# Designing a minibinder for a Chlamydiota N-acetyltransferase domain protein

The target is an N-acetyltransferase domain-containing protein from Chlamydiota.

Target sequence: MEALDVSSSNFDIRYSEIEDTPYLKKWFSQDEILQWMPFSDREEGELALKIWTGFFRYNACLTATFEKIPCGMGILYLMPYRKVAHHCLFQLVVPPSFQKRGVGSSLIKNLKHLAKNYFQLEWMQMEVVEANPVLPILKKERFYEFARQEKFFKYEGSYAARLLWECDLKDARKE

Starting minibinder: VEDALRALRSLKDAVSGMDPRDREIAEIYIDALIDFFDDPRDSDDPDDDDDLDDDTLESAVYFVLSLIFFRF

Predicted complex (target, then binder):
């Protein structure tokens, strides 16, 4: 009898640390990641890297680890104006070798908890390139699409729609 | 680049009067931009004189503005 032991998952979620930066830098240079990001290459991604690392000390970033090795990261892009401070955008990155193993789902669940309970936010929103494999996870985590802009992204002569998905963090209904 | 840095430092001064939470968050974005523009570029490009090209500068500003103002 050789059953897969789902309860023995070896990855943990923790606050991101400056030592995670080389992993994030590497992930932002991979084409499998870049196709889902608003930036096209590592040079453009350096600004995103500086923003993500700037939020490390604010505890707005979470790192997933497998056997203590970083295998994904997520960020809350907190809003600096009071009228919109109850919202955040968020993003996550999971390297290809760890995709479809529950890392993305676990990151999103923990980001929702962080946003709701630590930052007292009411809404989380994600900008998503159409066809992104994160979409089934977002749907399972009770996000829904509220906007779509055709041909918003242009990359290497092709167009893709920009989707905006959101979750109501104050919805007390069963997860 | 020097003009962009001057404008960003002026923006940082301008946000100093915001509530502490809002100021701290705004400064994370502003400091990231300052660091991005102040960061020495790799000089492998023979035309590079430490200035970012216009497309890169424009992209960086619009990315941060979209995050700060929630859209563009």
């Amino acid at each position: 009898m050789e059953a897969l032991d789902v309860s023995s998952s070896n990855f943990d979620i923790r606050y991101s640390e400056i030592e995670d930066t080389p992993y994030l830098k590497k992930w932002f240079s991979q084409d499998e990641i870049l196709q889902w990001m608003p930036f096209s290459d590592r040079e453009e991604g350096e600004l995103a890297l500086k923003i993500w690392t700037g939020f490390f000390r604010y505890n707005a970033c979470l790192t997933a680890t497998f056997e203590k090795i970083p295998c994904g990261m997520g960020i809350l892009y907190l809003m600096p104006y009071r009228k919109v401070a109850h919202h955040c955008l968020f993003q996550l990155v999971v390297p290809p070798s760890f995709q479809k193993r529950g890392v993305g789902s676990s990151l999103i669940k923990n980001l929702k908890h962080l946003a709701k309970n630590y930052f007292q936010l009411e809404w989380m929103q994600m900008e998503v390139v159409e066809a992104n494999p994160v979409l089934p996870i977002l749907k399972k985590e009770r996000f829904y699409e509220f906007a779509r802009q055709e041909k918003f992204f242009k990359y290497e002569g092709s167009y893709a729609a920009r989707l905006l998905w959101e979750c109501d963090l104050k919805d007390a209904r069963k997860e | 680049v020097e003009d962009a840095l001057r404008a960003l430092r002026s923006l940082k001064d301008a946000v100093s009067g915001m509530d502490p939470r809002d100021r701290e968050i705004a400064e994370i974005y502003i400091d990231a931009l300052i660091d991005f523009f102040d960061d020495p570029r790799d000089s492998d490009d023979p035309d590079d004189d430490d200035d970012l090209d216009d497309d890169t500068l424009e992209s960086a500003v619009y990315f941060v503005l979209s995050l700060i103002f929630f859209r563009f």

All structures and binding changes here are computational predictions, not measurements.

## The binder's second helix and tail

Is predicted binding worse or better with F36N/F70L/F72M? F36, in the binder's second helix, rests on the target's E46, L47 and K50. In the tail, F70 touches the target's M79, while F72 has no steady partner.

Worse. The variant has no reliable modelled position on the target. Replacing a broad ring with a small polar asparagine may uncover the target's L47, though the tail mutations could also contribute.

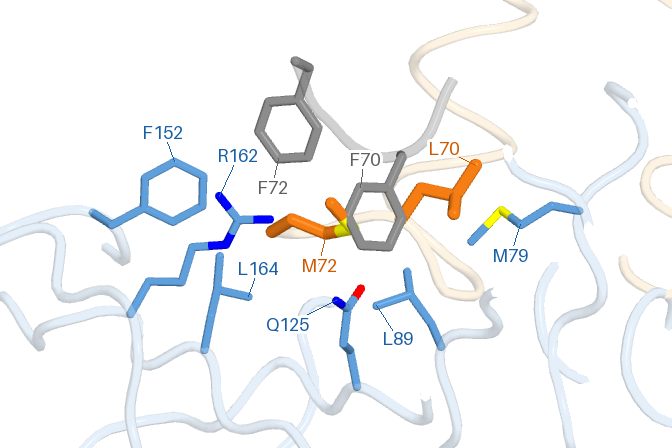
F72M and F70L, with the variant laid onto the earlier design's pose, near the target's M79, L89, R162 and L164; old side chains are gray, new ones orange and target residues blue. The close-ups each come from a single predicted structure, whose polar contacts are dashed; the discussion ignores those that don't recur across predictions.

Does the Y29F/F36V/F72S variant hold on to the target more tightly? Y29, also in the second helix, lies against the target's I51 and F55 and hydrogen bonds to its L78 backbone. F36 and F72 start as before.

Seemingly not; its predicted grip loosens, and its placement is uncertain. Phenylalanine lacks the hydroxyl for that hydrogen bond, and valine covers less surface than F36. Either loss could matter.

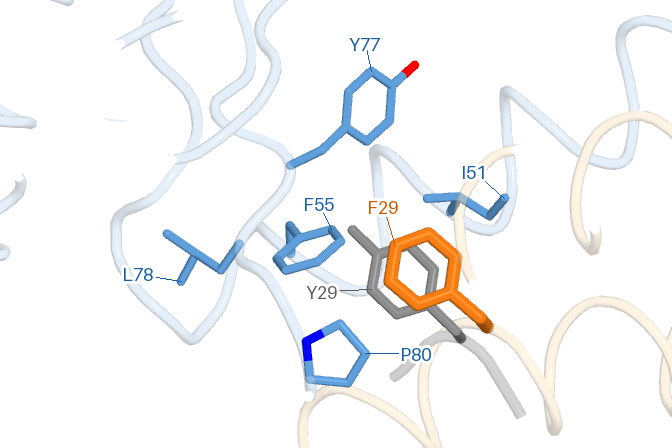
Y29F beside the target's I51, F55 and L78.

## Around the target's P80 and Y81

What does D22A/L52R/I68M do to predicted affinity? D22 in the second helix and I68 in the third both touch P80 in a target loop. L52, in the third helix, has no steady contact.

It raises it, and this becomes the working design. A22 and M68 still meet P80, while R52 forms salt bridges with the target's E43 and E46. Those charge pairs, and removing a charge beside the nonpolar proline, may outweigh the lost salt bridge from the binder's D19 to the target's R82.

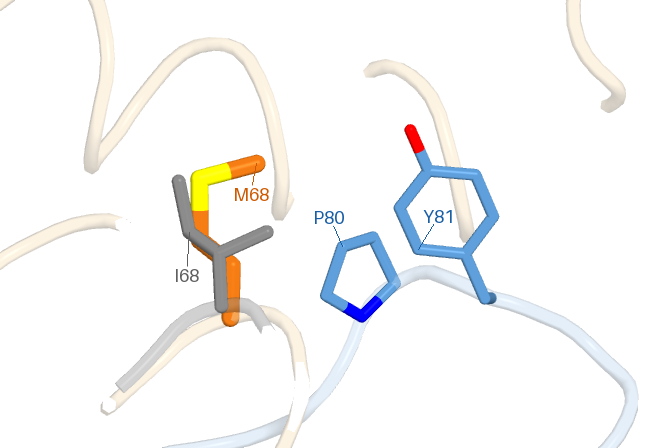
I68M next to the target's P80 and Y81.

Is R21V/A26Y/F69I expected to bind more tightly than the working design? The binder's R21 hydrogen bonds to the target's M79 backbone, A26 sits against the target's P80, and F69 against its Y81.

No, far less tightly, with no convincing bound arrangement. Valine's side chain cannot make the hydrogen bond, and tyrosine may be too bulky where alanine fitted, but their effects cannot be separated from F69I.

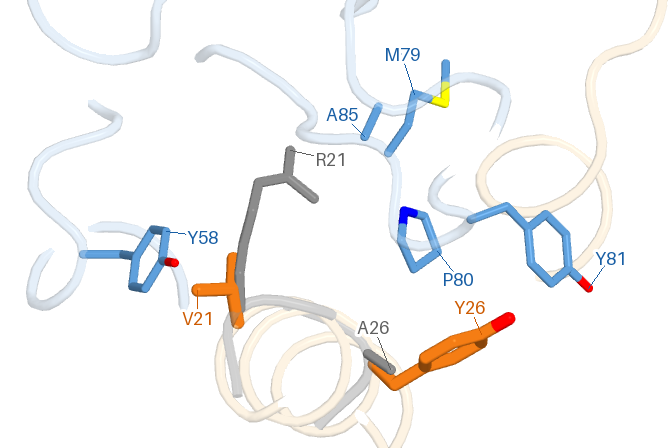
R21V and A26Y near the target's M79, P80 and Y81.

## Along the target helix carrying L47

Does P40L/D42K/F63Y make modelled binding worse or better? P40 and D42, late in the second helix, have no steady target contacts. F63, in the third, nestles against the target's L47, A48 and I51.

Better, so all three mutations carry forward. Y63 keeps the same partners, L40 and K42 gain none, and the binder's R41 loses its salt bridge to the target's E43. The contacts do not explain the gain.

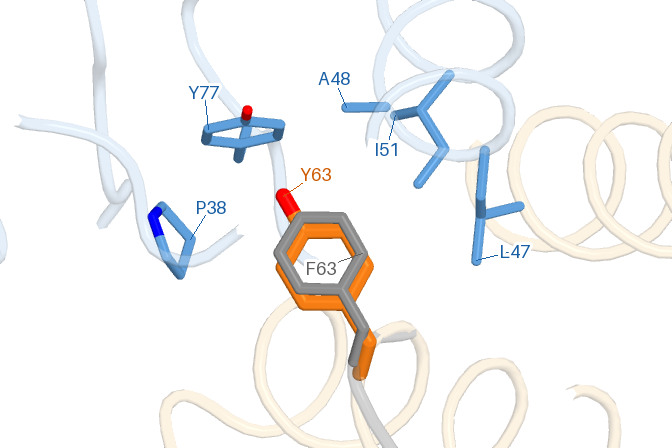
F63Y among the target's P38, L47, A48 and I51.

Does F36Y/F70G give a firmer hold? F36 still covers the target's E46, L47 and K50, and F70 now only grazes its M79 and L89.

Seemingly yes, by prediction, and the working design takes both. Y36 preserves the ring's contacts. The binder's I25 now reaches the target's F55, Y63 trades the target's A48 for P38, and F72 meets the target's E127. A flexible glycine may let the tail settle differently, though neither mutation is tested alone.

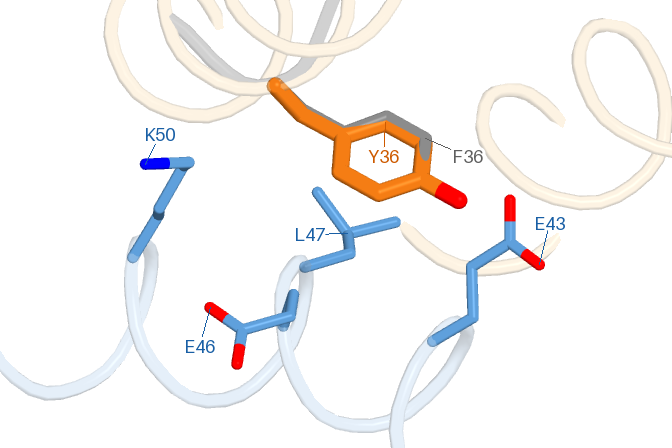
F36Y against the target's E46, L47 and K50.

What happens to predicted affinity with D35V/Y36P/Y63L? The binder's D35 touches the target's K50, Y36 spans its E46, L47 and K50, and Y63 meets its P38, L47 and I51.

It falls sharply. V35 has no steady contact, P36 keeps only K50, and L63 only L47. The salt bridge between the binder's D39 and K50 also disappears. Losing both rings probably strips away much of the packing, and proline may distort the helix.

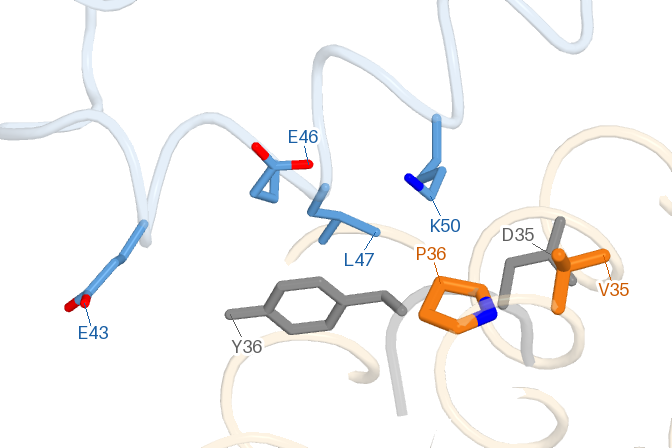
Y36P and D35V facing the target's E46, L47 and K50.

## The ends of the binding face

Is F37A/T56L/F69R predicted to bind more tightly than the working design? The binder's F37 has no steady target contact, T56 brushes the target's E43, and F69 leans on its Y81.

Yes, more tightly, and these mutations are kept. L56 packs against E43, R69 still meets Y81, and A37 makes no steady contact. The binder's A60 gains contact with the target's L47 as L33 loses it. Leucine may fit better against the glutamate's carbon chain, while arginine can lie across an aromatic ring and remain comfortable near water.

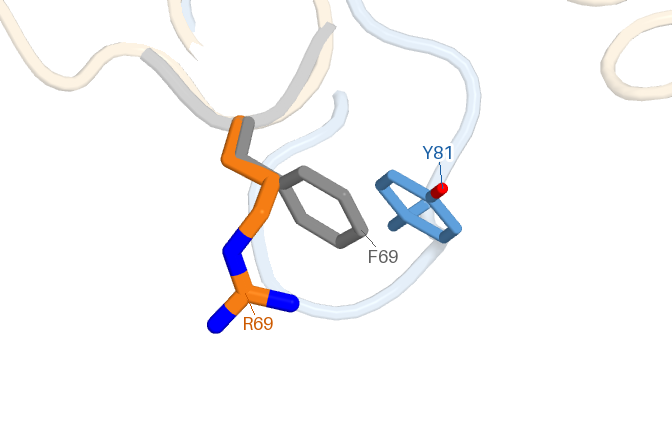
F69R beside the target's Y81.

Is computed binding worse or better with A22S/L33F? The binder's A22 rests on the target's P80, and L33 only skims its L47.

Worse. S22 hydrogen bonds to the P80 backbone and F33 packs against L47, but the binder's I25 loses the target's F55 and M68 loses its Y81. The new contacts may come at the price of shifting the helices from a better fit.

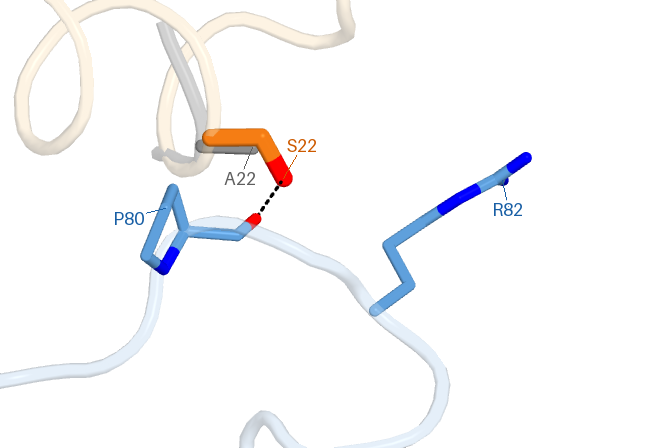
A22S near the target's P80 and R82.

Does the Y36F/F72P variant grip the target more tightly? Y36 now hydrogen bonds to the target's E43 backbone besides covering E46, L47 and K50. F72 lies on the target's strand residues L89, R162 and L164.

Seemingly not; its predicted grip stays similar, and the working design stands. F36 packs against E43, L47 and K50, P72 makes only glancing contact, and the binder's R21 gains hydrogen bonds to the target's backbone. At position 36, the ring probably matters more than the hydroxyl.

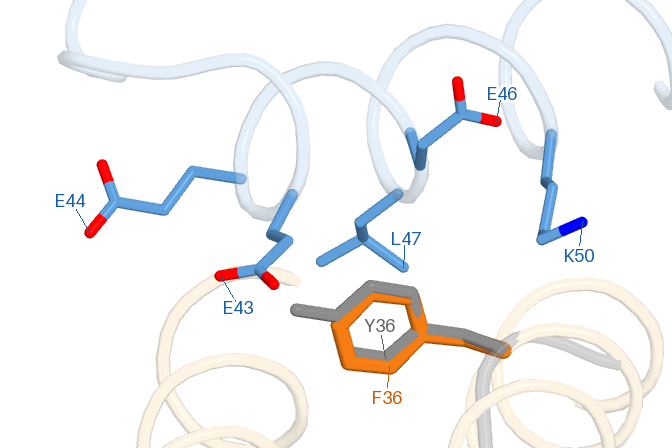
Y36F beside the target's E43, E46, L47 and K50.

## The central hydrophobic patch

What does A4P/G17S/I28V do to modelled affinity? A4 and G17, in the first helix, have no steady target contacts. I28 lies over the target's G54, F55 and Y58.

It leaves it about unchanged, and nothing carries forward. V28 keeps those partners, while P4 and S17 acquire none. Valine, branched and nonpolar like isoleucine, appears large enough here.

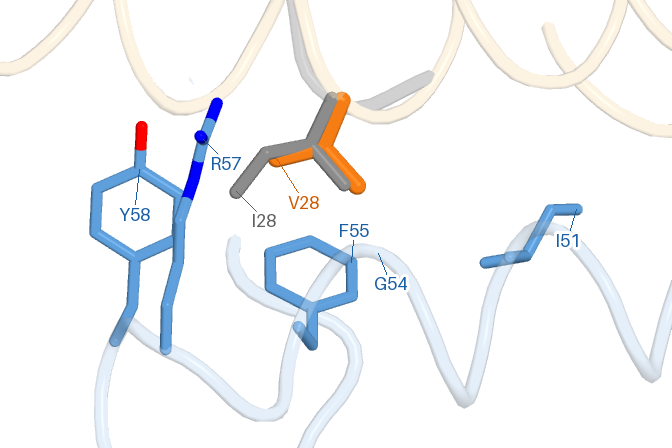
I28V over the target's G54, F55 and Y58.

Should D35G/Y63F/L67F bind more tightly than the working design? The binder's D35 forms a salt bridge with the target's K50, Y63 touches its P38, and L67 its Y77.

No, less tightly in the prediction. F67 keeps Y77 and adds the target's L89, but G35 loses the salt bridge and F63 has no steady contact. The binder's D53 also comes close to the like-charged target E43. Poorer charge pairing and glycine's weak helix preference could both contribute.

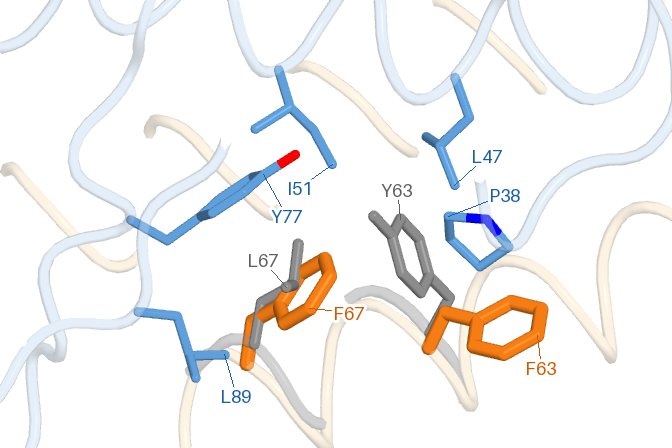
L67F and Y63F near the target's P38, Y77 and L89.

Is predicted binding worse or better with I28V/L57I? I28 again starts on the target's G54, F55 and Y58, while the binder's L57 has no steady contact.

Neither; it is much the same, so the working design stays. V28 retains its partners and I57 gains none, although the binder's A60 and V64 slip off the target's L47. This again suggests that position 28 tolerates valine.

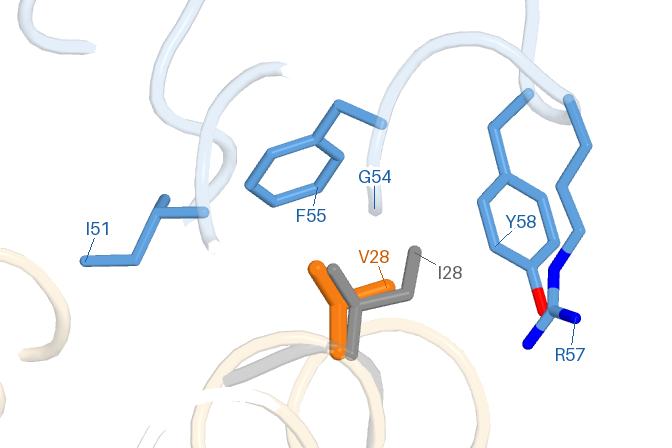
I28V alongside the target's G54, F55 and Y58.

Does the Y29P/R52F/L67T variant hold on more tightly? Y29 contacts the target's I51, F55 and L78 backbone, R52 pairs with its E43, and L67 rests on its Y77.

Seemingly not; its predicted grip loosens drastically, leaving no dependable pose. Proline removes the ring and may kink the helix, phenylalanine cannot form a salt bridge, and threonine offers less nonpolar surface. Any of these could be responsible.

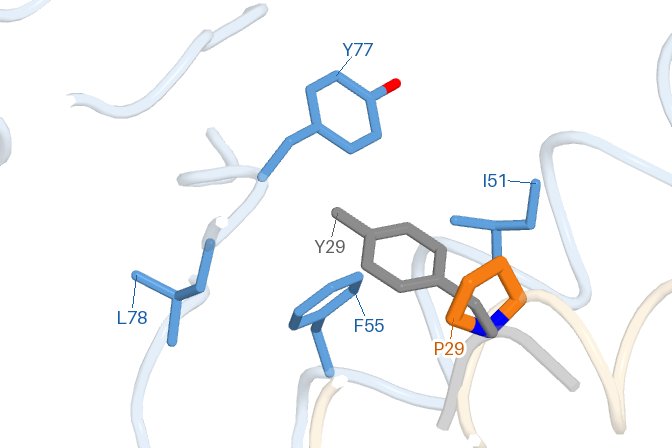
Y29P near the target's I51, F55 and L78.

What does I25L/Y29Q/L56E do to expected affinity? The binder's I25 fits among the target's F55, Y58, L78 and P80. Y29 makes the contacts just described, and L56 lies against the target's E43.

It lowers it greatly, and the variant cannot be placed with confidence. Glutamine lacks tyrosine's flat packing surface, E56 may repel E43, and leucine's different branching could disturb the fit at position 25.

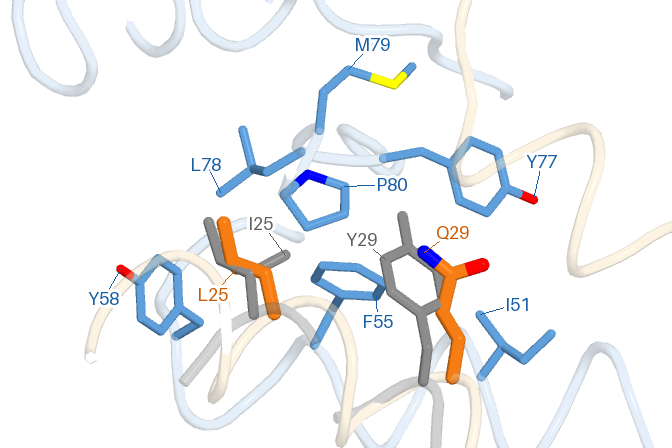
I25L and Y29Q near the target's I51, F55, Y58, L78 and P80.

## The whole interface

The best design combines D22A/L52R/I68M, P40L/D42K/F63Y, F36Y/F70G and F37A/T56L/F69R. It is predicted to bind far better than the start, with a confidently modelled interface.

Final sequence: VEDALRALRSLKDAVSGMDPRAREIAEIYIDALIDYADDLRKSDDPDDDDDRDDDLLESAVYYVLSLMRGRF

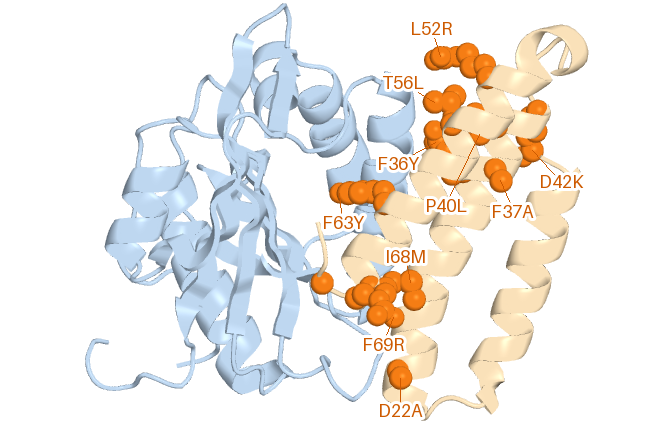
The final complex, with the target pale blue, the binder pale orange and side chains that differ from the start as orange spheres.

The predictions favor a nonpolar center supplied by the binder's second helix: I25, isoleucine or valine at 28, and Y29 covering the target's I51, F55 and Y58. Every variant replacing Y29 loses a reliable pose, although each carries other mutations too. An aromatic ring at binder position 36 suits the target's L47 and K50, and small alanines at 22 and 26 suit its P80.

From the third helix, the favored design places Y63 at the target's P38, L67 at its Y77, and M68 and R69 at its P80 and Y81. Around the edges, the binder's D35 and D39 pair with the target's K50, D19 with its R82, and R52 with its E43, against which L56 also packs.

Because mutations come in groups, these preferences remain inferences. The predictions argue against proline in the middle of the second helix, small replacements for the rings at 29 and 36, added bulk at 26 or 33, and negative charge facing the target's E43.